# Mutating a nanobody against a retrotransposon gag domain-containing protein

The target is a retrotransposon gag domain-containing protein from *Austropuccinia psidii* MF-1: MSYSEKEALKQLPEASNWPKFSGSGEYDHMELIDYIDGLFIDVPSIPDYWITARLNTAFKGHASIWFTERKKFHGRRNWPWWKIQIFQKYSNGTWIYQKTMSFENAKYSVEKDP

The starting nanobody, numbered sequentially along its chain, is: QVKLEESGGGLVQAGGSLRLSCAASGSSISDYDMGWFRQAPGKEREFVADIRPSGGFTYYADSVKGRFTIYRDNYKNTVYLQMNSLKPEDTAVYYCNALSRDGLEEYWGQGTQVTVSS

This is the structural model for those sequences.
């Protein structure tokens, strides 16, 4: 890790203080994604491995169980890969329907995953 | 595109060692997360080890920690898995994997058989 990377990392919030996503409640998976993406926006030089090594601290409850099992079978991967996994797991048909209805009402197709 | 070819598998007695190689062609692996996975008969493919593009950061499944070492040689465009203290439960087809930086492209090799006899 270079000196400039070490200095950039000091600007980040401690991983223990990151908001925690549970899979339910008001803090949803898109807010989690936006939070982590925001770290890369604030500190563009942040190494992906620094985030993915600490990513477990962004989860609690049932979401933490899901994350741990997914990591066991797939490894750490990278953050863009995890965004896709999180989106696919928690953007269920009900969530998509609600978001679609809030923008366009019934004009757009809203389907549950088969 | 990235083409991956594994080699170095074979039959080995328990307690023995093997080194697997994954030669990449088509593109440099210097920007890819590289990994090894394995699949035993009748089981799901499972993660074994990964290594970051920078080469300094590795991660291992609990079942192989302390016995297996992943490393990469970007000059040779190759990723390795050194397997020591092999056990019969390590018997599987071992696959090399490359994941692009944007997380959207994933490449797999054909696999190499590792068989550990008791």
């Amino acid at each position: 890790m270079s000196y400039s990377e070490k200095e950039a990392l000091k600007q980040l919030p401690e991983a223990s203080n990151w908001p925690k996503f549970s899979g339910s409640g008001e803090y949803d998976h898109m807010e989690l994604i936006d939070y982590i993406d925001g770290l890369f926006i604030d500190v563009p030089s942040i190494p992906d491995y620094w985030i993915t090594a600490r990513l477990n601290t962004a989860f609690k409850g049932h979401a933490s169980i899901w994350f741990t099992e997914r990591k066991k079978f797939h490894g750490r991967r990278n953050w863009p890969w995890w965004k896709i996994q999180i989106f696919q797991k928690y953007s269920n048909g009900t969530w998509i329907y609600q978001k679609t209805m809030s923008f366009e009402n019934a004009k757009y197709s809203v389907e549950k995953d088969p | 595109q990235v083409k991956l070819e594994e080699s170095g598998g074979g039959l080995v007695q328990a307690g023995g060692s093997l080194r697997l190689s994954c030669a990449a062609s088509g593109s440099s692996i210097s920007d890819y997360d590289m990994g090894w996975f394995r699949q035993a008969p009748g089981k799901e493919r499972e993660f074994v080890a990964d290594i970051r593009p920078s080469g300094g950061f590795t991660y291992y499944a609990d079942s192989v920690k302390g016995r297996f070492t992943i490393y990469r040689d970007n000059y040779k465009n190759t990723v390795y898995l050194q397997m020591n203290s092999l056990k019969p439960e390590d018997t599987a087809v071992y696959y090399c994997n490359a994941l692009s930086r944007d997380g959207l492209e994933e490449y797999w090799g054909q696999g190499t058989q590792v068989t550990v006899s008791s």

All structures and binding outcomes here come from computation, not measurement.

## p.Asp33Gln

What happens when a CDR1 aspartate becomes glutamine? Binding is predicted to weaken sharply. Asp33 hydrogen-bonds to the target's Asn78 in the starting design, which serves as the parent. With the longer, neutral glutamine, the nanobody cannot be placed reliably, so the cause stays uncertain.

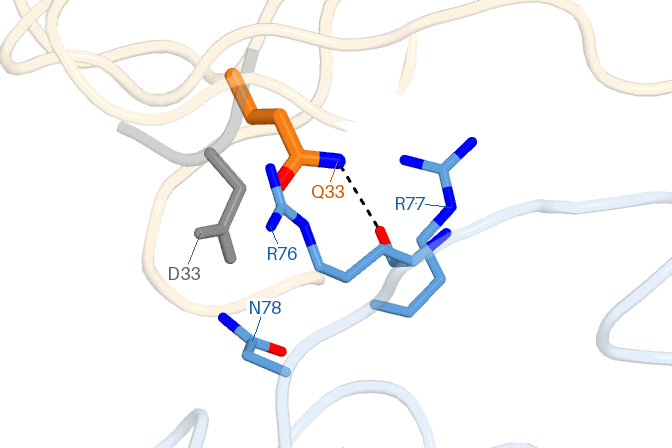
p.Asp33Gln near the target's Arg76, Arg77 and Asn78, with the old side chain gray, the new one orange and target residues blue. Each close-up shows one of several predicted models, with close polar atoms joined by dashes; the text goes by what most predictions agree on, which may be fewer bonds.

## p.Asp50Gly + p.Ser100Thr

How does a glycine in CDR2 fare alongside a threonine in CDR3? The pair is computed to be highly unfavorable. Asp50 forms a salt bridge with the target's Arg76 and hydrogen-bonds to its backbone, whereas glycine makes no lasting contact. Thr100 keeps serine's backbone hydrogen bond to the target's Asn78. The missing carboxylate is the likelier cause, though neither mutation is tested alone.

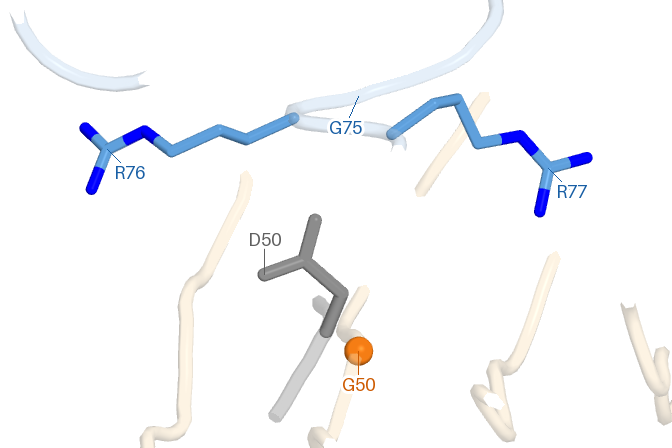
p.Asp50Gly beside the target's Gly75, Arg76 and Arg77.

## p.Thr58Glu + p.Asp102Val

What about adding an acid to CDR2 while removing one from CDR3? Predicted binding stays about the same. Both positions only graze the target, 58 at Arg76 and 102 around Pro80. The binder's Gly103 gains a backbone hydrogen bond to the target's Asn78 as Asp33 loses its own bond there, perhaps an even trade. The parent stays.

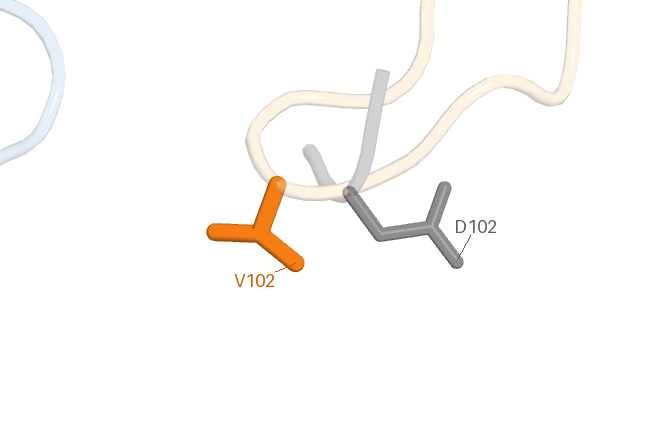
p.Asp102Val, with the old binder laid onto the new pose and no target residue close enough to draw.

## p.Tyr59Gln

Can glutamine stand in for this CDR2 tyrosine? The mutation is predicted to weaken binding greatly. Tyr59 lies against the target's Lys71 and Arg76. Glutamine hydrogen-bonds to Arg76 but lets go of Lys71, and the binder's Asp50 loses its bond to the Arg76 backbone. A broad ring may suit these long side chains better than a flexible amide does.

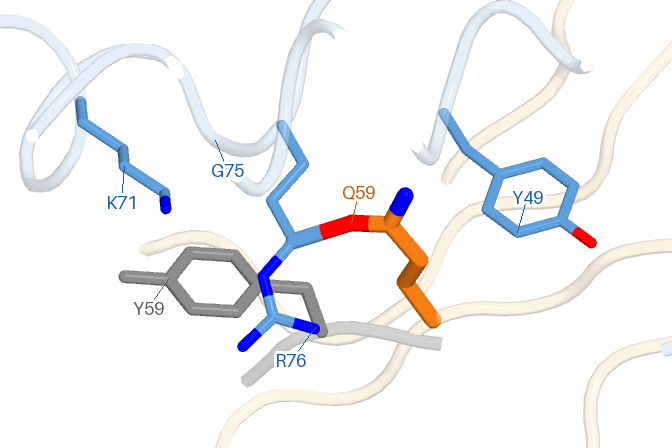
p.Tyr59Gln among the target's Tyr49, Lys71, Gly75 and Arg76.

## p.Leu104Ile

Does it matter where this CDR3 side chain branches? The change is computed to be essentially neutral. Leucine and isoleucine both just brush the target's Ile84, so their shapes probably count for little. The mutant is set aside.

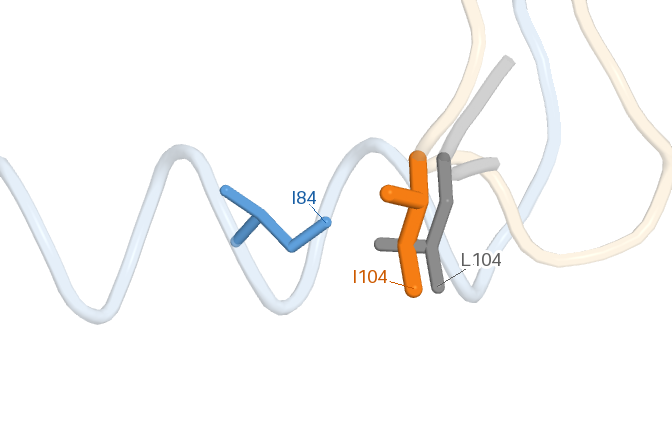
p.Leu104Ile next to the target's Ile84.

## p.Phe57Tyr + p.Leu104Ile

What if that isoleucine comes with an extra hydroxyl in CDR2? This mutant is predicted to strengthen binding, and it becomes the parent with both mutations. Phe57 rests against the target's Tyr49. Tyrosine preserves that contact and adds hydrogen bonds to Tyr49 and the backbone of the target's Met1. Ile104 still only skims the target's Ile84 and was neutral alone, so Tyr57 probably supplies the gain.

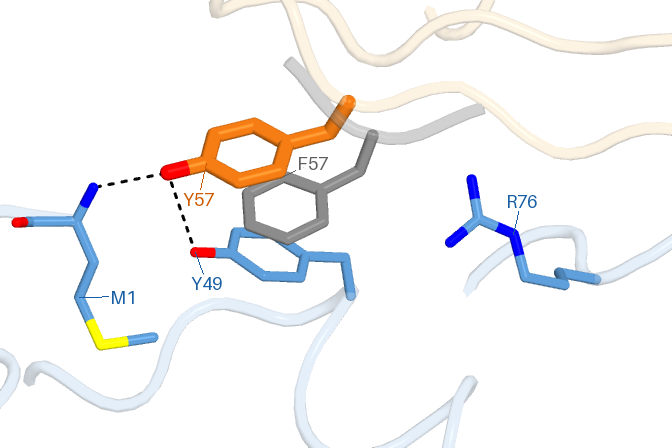
p.Phe57Tyr with the target's Met1, Tyr49 and Arg76.

## p.Arg101Leu + p.Asp102Trp

How do hydrophobic residues do in place of a charged CDR3 pair? They are computed to be unfavorable. Arg101 makes a backbone hydrogen bond to the target's Asn78 that Leu101 lacks, and Trp102, for all its size, hardly reaches the target's Pro80. The binder's Tyr57 also loses its bond to the target's Met1. The added hydrophobic surface seems to find little to bury itself against.

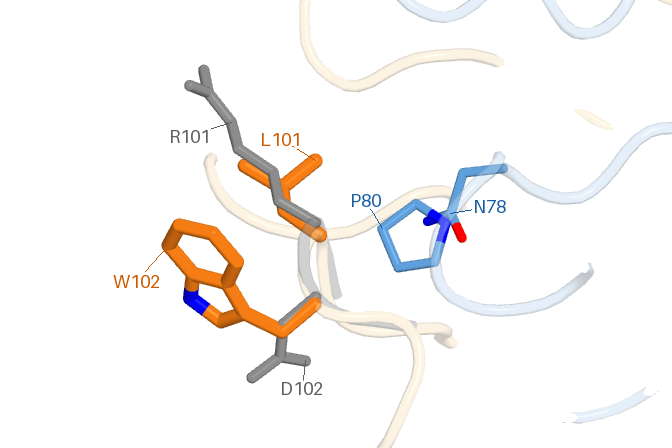
p.Arg101Leu + p.Asp102Trp near the target's Asn78 and Pro80.

## p.Tyr59Phe + p.Leu99Ile

What comes of conservative swaps in CDR2 and CDR3 together? Predicted binding weakens dramatically. In the parent, Tyr59 meets the target's Lys71 and Arg76, while Leu99 nestles against its Arg77 and Trp81. The mutant has no dependable binding geometry, so the cost could lie in the lost hydroxyl, the shifted branch or both.

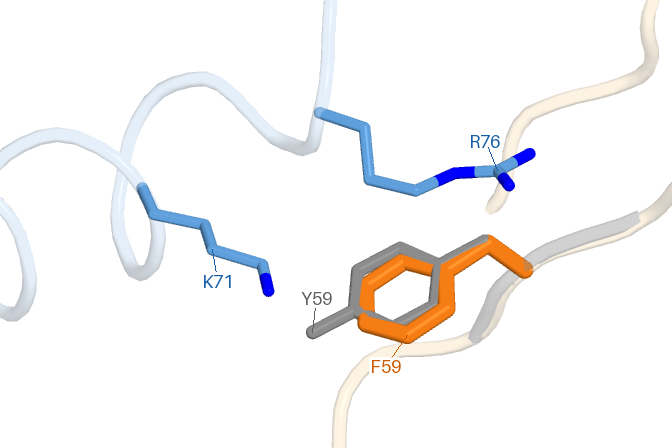
p.Tyr59Phe laid onto the earlier design's pose, by the target's Lys71 and Arg76.

## p.Asp33Gln in the Tyr57 + Ile104 parent

How does this CDR1 mutation behave in the current parent? It is again computed to be strongly unfavorable. Aspartate's hydrogen bond to the target's Asn78 gives way to a complex that cannot be modelled with confidence. The same result in both backgrounds suggests a need for aspartate's short reach, its charge or both.

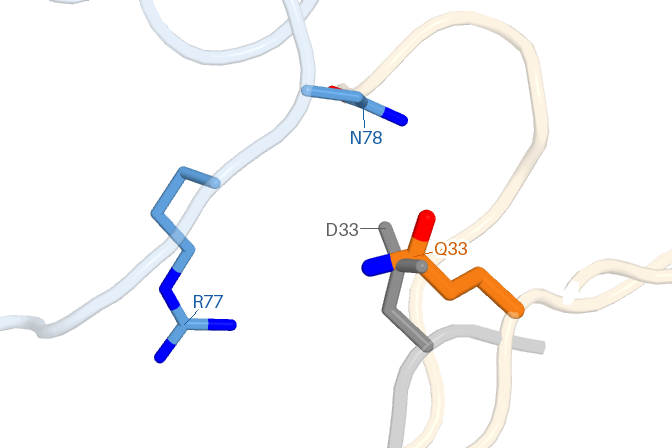
p.Asp33Gln close to the target's Arg77 and Asn78.

## p.Tyr59Trp + p.Glu106Lys

What do a larger CDR2 ring and a CDR3 charge reversal do? Together they are predicted to weaken binding severely. The parent's Tyr59 sits against the target's Lys71 and Arg76, and Glu106 forms a salt bridge with its Arg77. No trustworthy pose emerges for the mutant. Lysine could repel Arg77 and tryptophan could crowd its neighbors, but the effects cannot be separated.

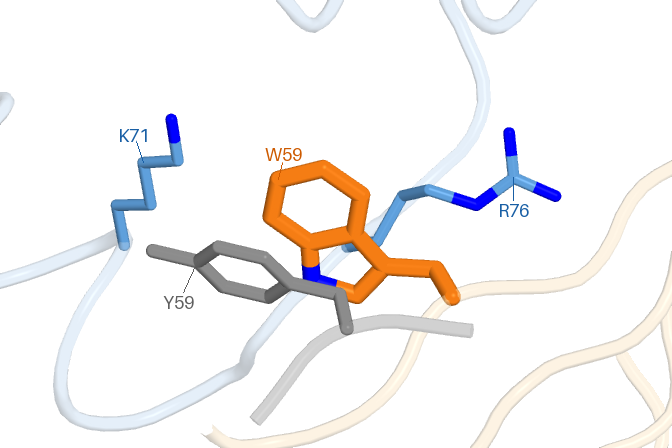
p.Tyr59Trp alongside the target's Lys71 and Arg76.

## p.Glu106Val

And if position 106 alone changes, to an uncharged residue? This is computed to be very unfavorable. The salt bridge to the target's Arg77 disappears, and the nanobody shifts, bringing valine against the target's Phe87. The framework's Phe47 also loses its backbone hydrogen bond with the target's Phe73. Glu106 appears to help hold the whole binder in position.

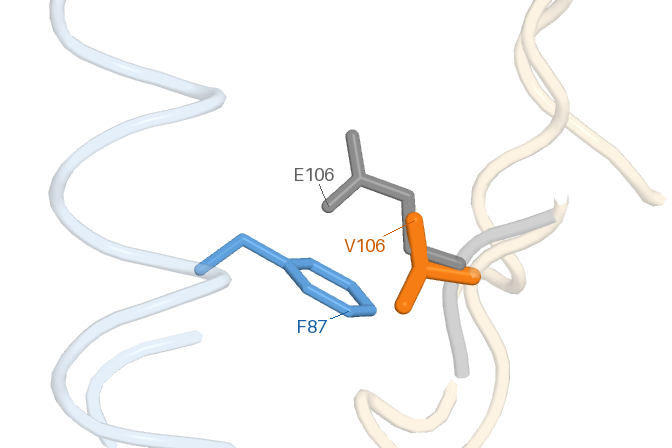
p.Glu106Val and the target's Phe87, with the old binder laid onto the new pose.

## p.Arg52Asn

What is the effect of trading a CDR2 arginine for a small amide? Binding is predicted to strengthen, and this mutant becomes the parent. Arg52 forms a salt bridge with the target's Asp48, touches Tyr49 and hydrogen-bonds to Thr52 and the Arg77 backbone, but it also puts positive charge near the target's Arg76. Asparagine makes only glancing contact.

With the arginine gone, the binder's Asp33 gains a salt bridge to Arg76, Asp50 bonds to the Arg76 backbone, and Tyr57 reaches the target's Ala53. Relieving the repulsion plausibly outweighs the contacts given up, which include framework contacts with the target's Phe73.

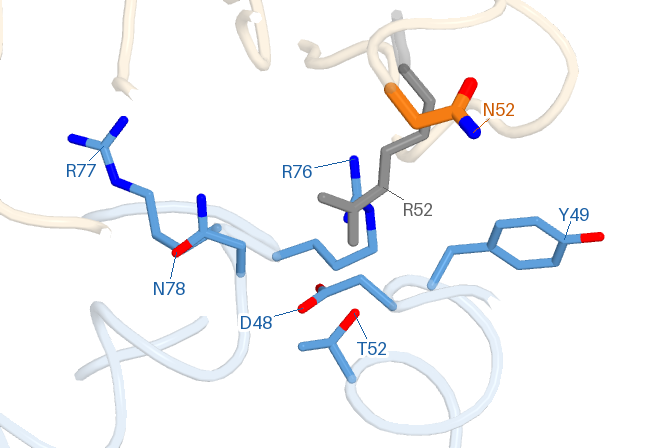
p.Arg52Asn amid the target's Asp48, Tyr49, Thr52, Arg76, Arg77 and Asn78.

## p.Asp33Asn + p.Ser100Pro

How does an amide in CDR1 combine with a proline in CDR3? The combination is computed to be deeply unfavorable. Asn33 has aspartate's size, yet keeps neither the salt bridge to the target's Arg76 nor the hydrogen bond to its Asn78. Pro100 retains the backbone bond to Asn78. The lost charge is a plausible cause, in line with the glutamine mutants, although proline may also distort the loop.

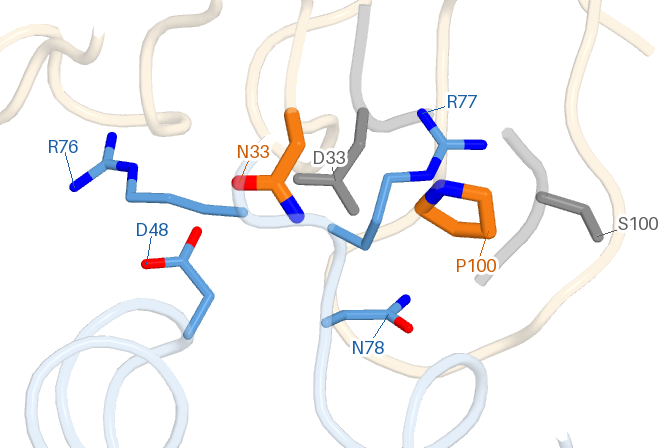
p.Asp33Asn + p.Ser100Pro with the target's Asp48, Arg76, Arg77 and Asn78.

## p.Asn52Phe + p.Tyr59Glu

What happens when CDR2 gains a ring at one position and swaps one for an acid at another? The mutant is predicted to weaken binding. Phe52 presses against the target's Asp48 and Tyr49, and Glu59 forms a salt bridge with its Lys71. However, tyrosine's contact with the target's Gly75 goes, as do the binder's Asp50 bond to the Arg76 backbone and Tyr57 contact with Ala53. The new interactions apparently fail to repay these losses.

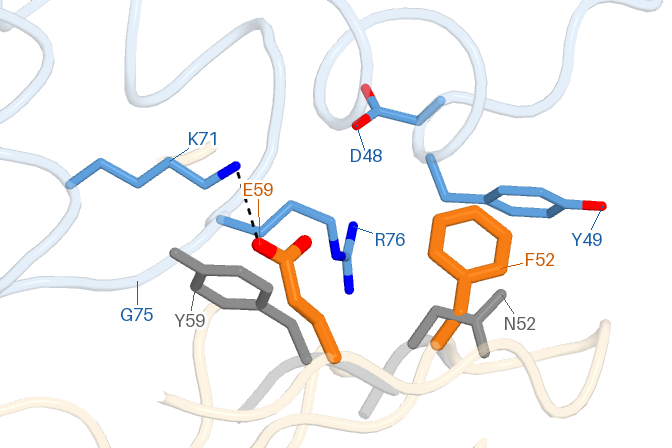
p.Asn52Phe + p.Tyr59Glu around the target's Asp48, Tyr49, Lys71, Gly75 and Arg76.

## p.Ser100Arg

How does a long, charged side chain fare at this CDR3 position? It leaves predicted binding much as it is, and the parent is retained. Like serine, threonine and proline, arginine hydrogen-bonds to the target's Asn78 through its backbone, which probably explains why the side chain matters so little here.

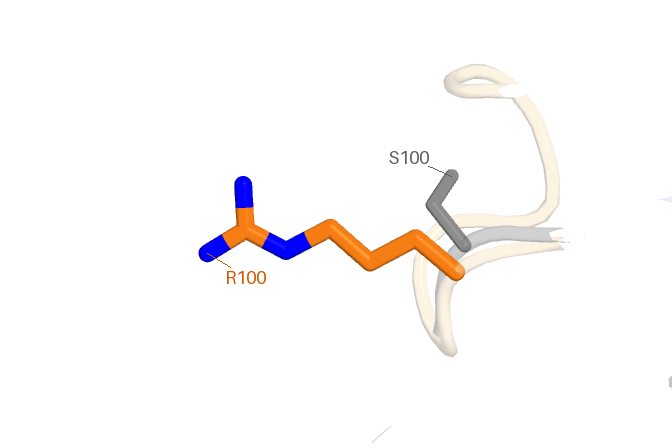
p.Ser100Arg, with no target residue near enough to be drawn.

## p.Gly103Asn

What does a polar side chain do in place of this CDR3 glycine? It is computed to be strongly unfavorable. Gly103 lightly touches the target's Asn78, Pro80, Trp81 and Ile84. Asparagine leans on Pro80 and Trp81 and hydrogen-bonds to the Pro80 backbone, but the binder's Asp33 loses its bond to Asn78. The extra bulk may nudge the nanobody out of register.

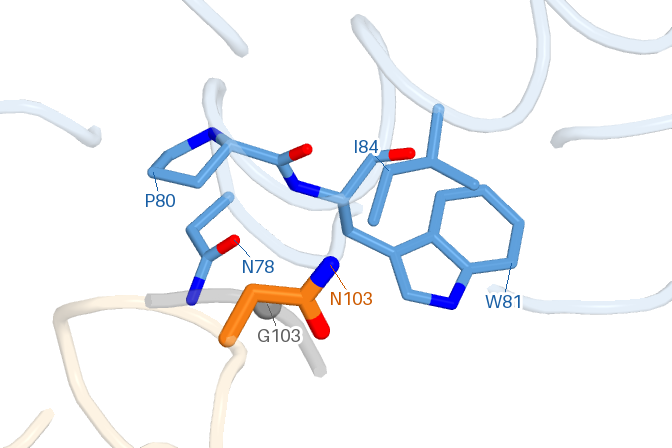
p.Gly103Asn facing the target's Asn78, Pro80, Trp81 and Ile84.

## p.Asp50Phe + p.Tyr57Asp

Can an acid and an aromatic ring exchange places within CDR2? The exchange is predicted to weaken binding a great deal. Phe50 touches the target's Arg76 without aspartate's salt bridge or backbone hydrogen bond. Asp57 forms its own salt bridge to Arg76 but loses tyrosine's contact with the target's Ala53, and the binder's Asp33 stops pairing with Arg76. Exactly where the negative charge sits seems to matter.

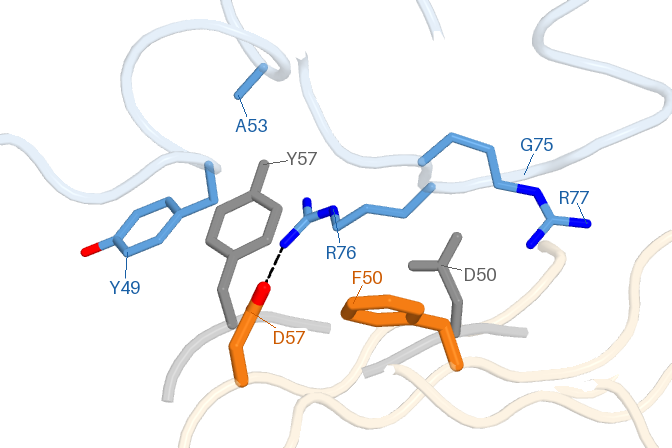
p.Asp50Phe + p.Tyr57Asp by the target's Tyr49, Ala53, Gly75, Arg76 and Arg77.

## p.Leu99Arg

What if this CDR3 leucine becomes arginine? The computed effect is highly unfavorable. Leucine fits against the target's Arg77 and Trp81, whereas arginine gives up Trp81 and brings a like charge close to Arg77. The binder's Asp33 and Asp50 also lose hydrogen bonds to the target. Repulsion and poorer hydrophobic packing probably both contribute.

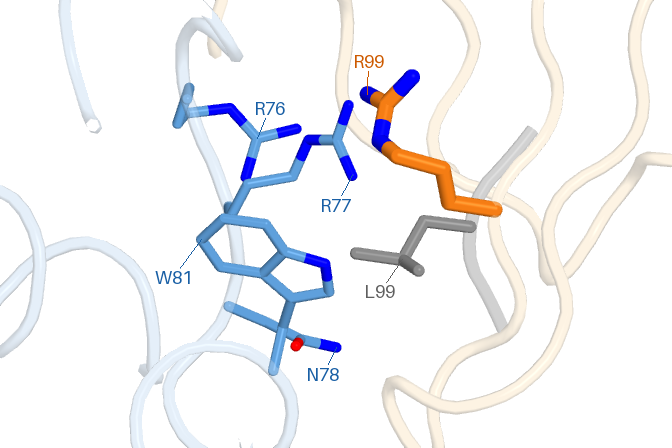
p.Leu99Arg near the target's Arg76, Arg77, Asn78 and Trp81.

## p.Gly103Phe

How does a hydrophobic ring do in place of the CDR3 glycine? It is predicted to weaken binding substantially. Phenylalanine turns glycine's light touches into firmer contact with the target's Pro80 and Ile84, yet the binder's Asp33 again loses its bond to the target's Asn78. Since polar and nonpolar replacements share this result, glycine's small size or backbone freedom is the likely requirement.

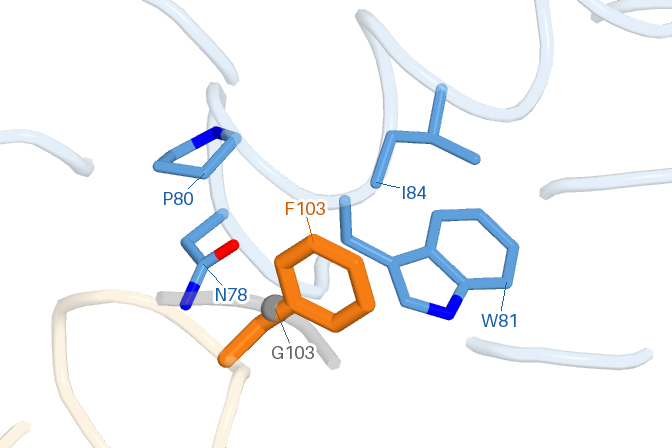
p.Gly103Phe with the target's Asn78, Pro80, Trp81 and Ile84.

## The resulting design: p.Arg52Asn + p.Phe57Tyr + p.Leu104Ile

The best design overall has a confidently modelled interface and is predicted to bind far more strongly than the starting nanobody.

Its sequence is: QVKLEESGGGLVQAGGSLRLSCAASGSSISDYDMGWFRQAPGKEREFVADINPSGGYTYYADSVKGRFTIYRDNYKNTVYLQMNSLKPEDTAVYYCNALSRDGIEEYWGQGTQVTVSS

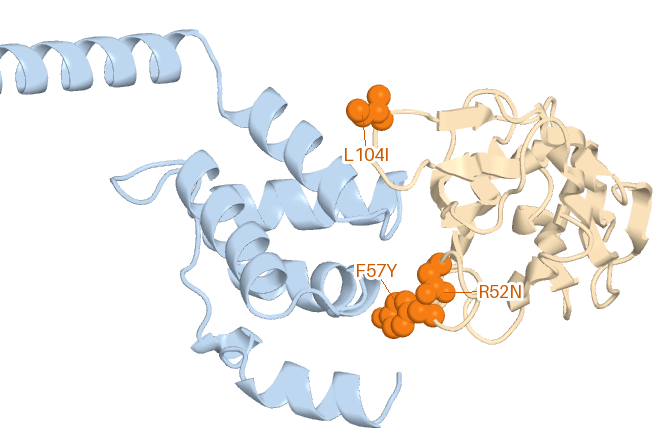
The whole final complex, with the target pale blue, the binder pale orange and side chains that differ from the start as orange spheres.

## What this target wants from a binder

The predictions favor a binder built around the target's loop from Gly75 to Asn78, with acids meeting its arginines. The binder's Asp33 and Asp50 pair with Arg76, and its Glu106 and Asn97 engage Arg77. The target's Asn78 hydrogen-bonds to Asp33 and to the backbone at position 100, where serine and arginine serve about equally well.

Around these polar contacts, the models favor aromatic and hydrophobic support. Tyr57 covers the target's Tyr49, Ala53 and Arg76, although the hydrogen bonds it first brought are absent from the final model. Tyr59 lies along the target's Lys71, Gly75 and Arg76, and Leu99 against its Arg77 and Trp81. The framework's Phe37 and Phe47 meet the target's His74. A small, neutral asparagine is preferred to arginine at binder position 52, and glycine is favored at 103, while positions 58, 102 and 104 appear more forgiving.

The predictions argue against removing the acids at 33, 50 or 106, replacing Tyr59, adding bulk at 103, or placing positive charge next to the target's arginines. At this site, a new contact is expected to help little if it disturbs the binder's hold on the Gly75 to Asn78 loop.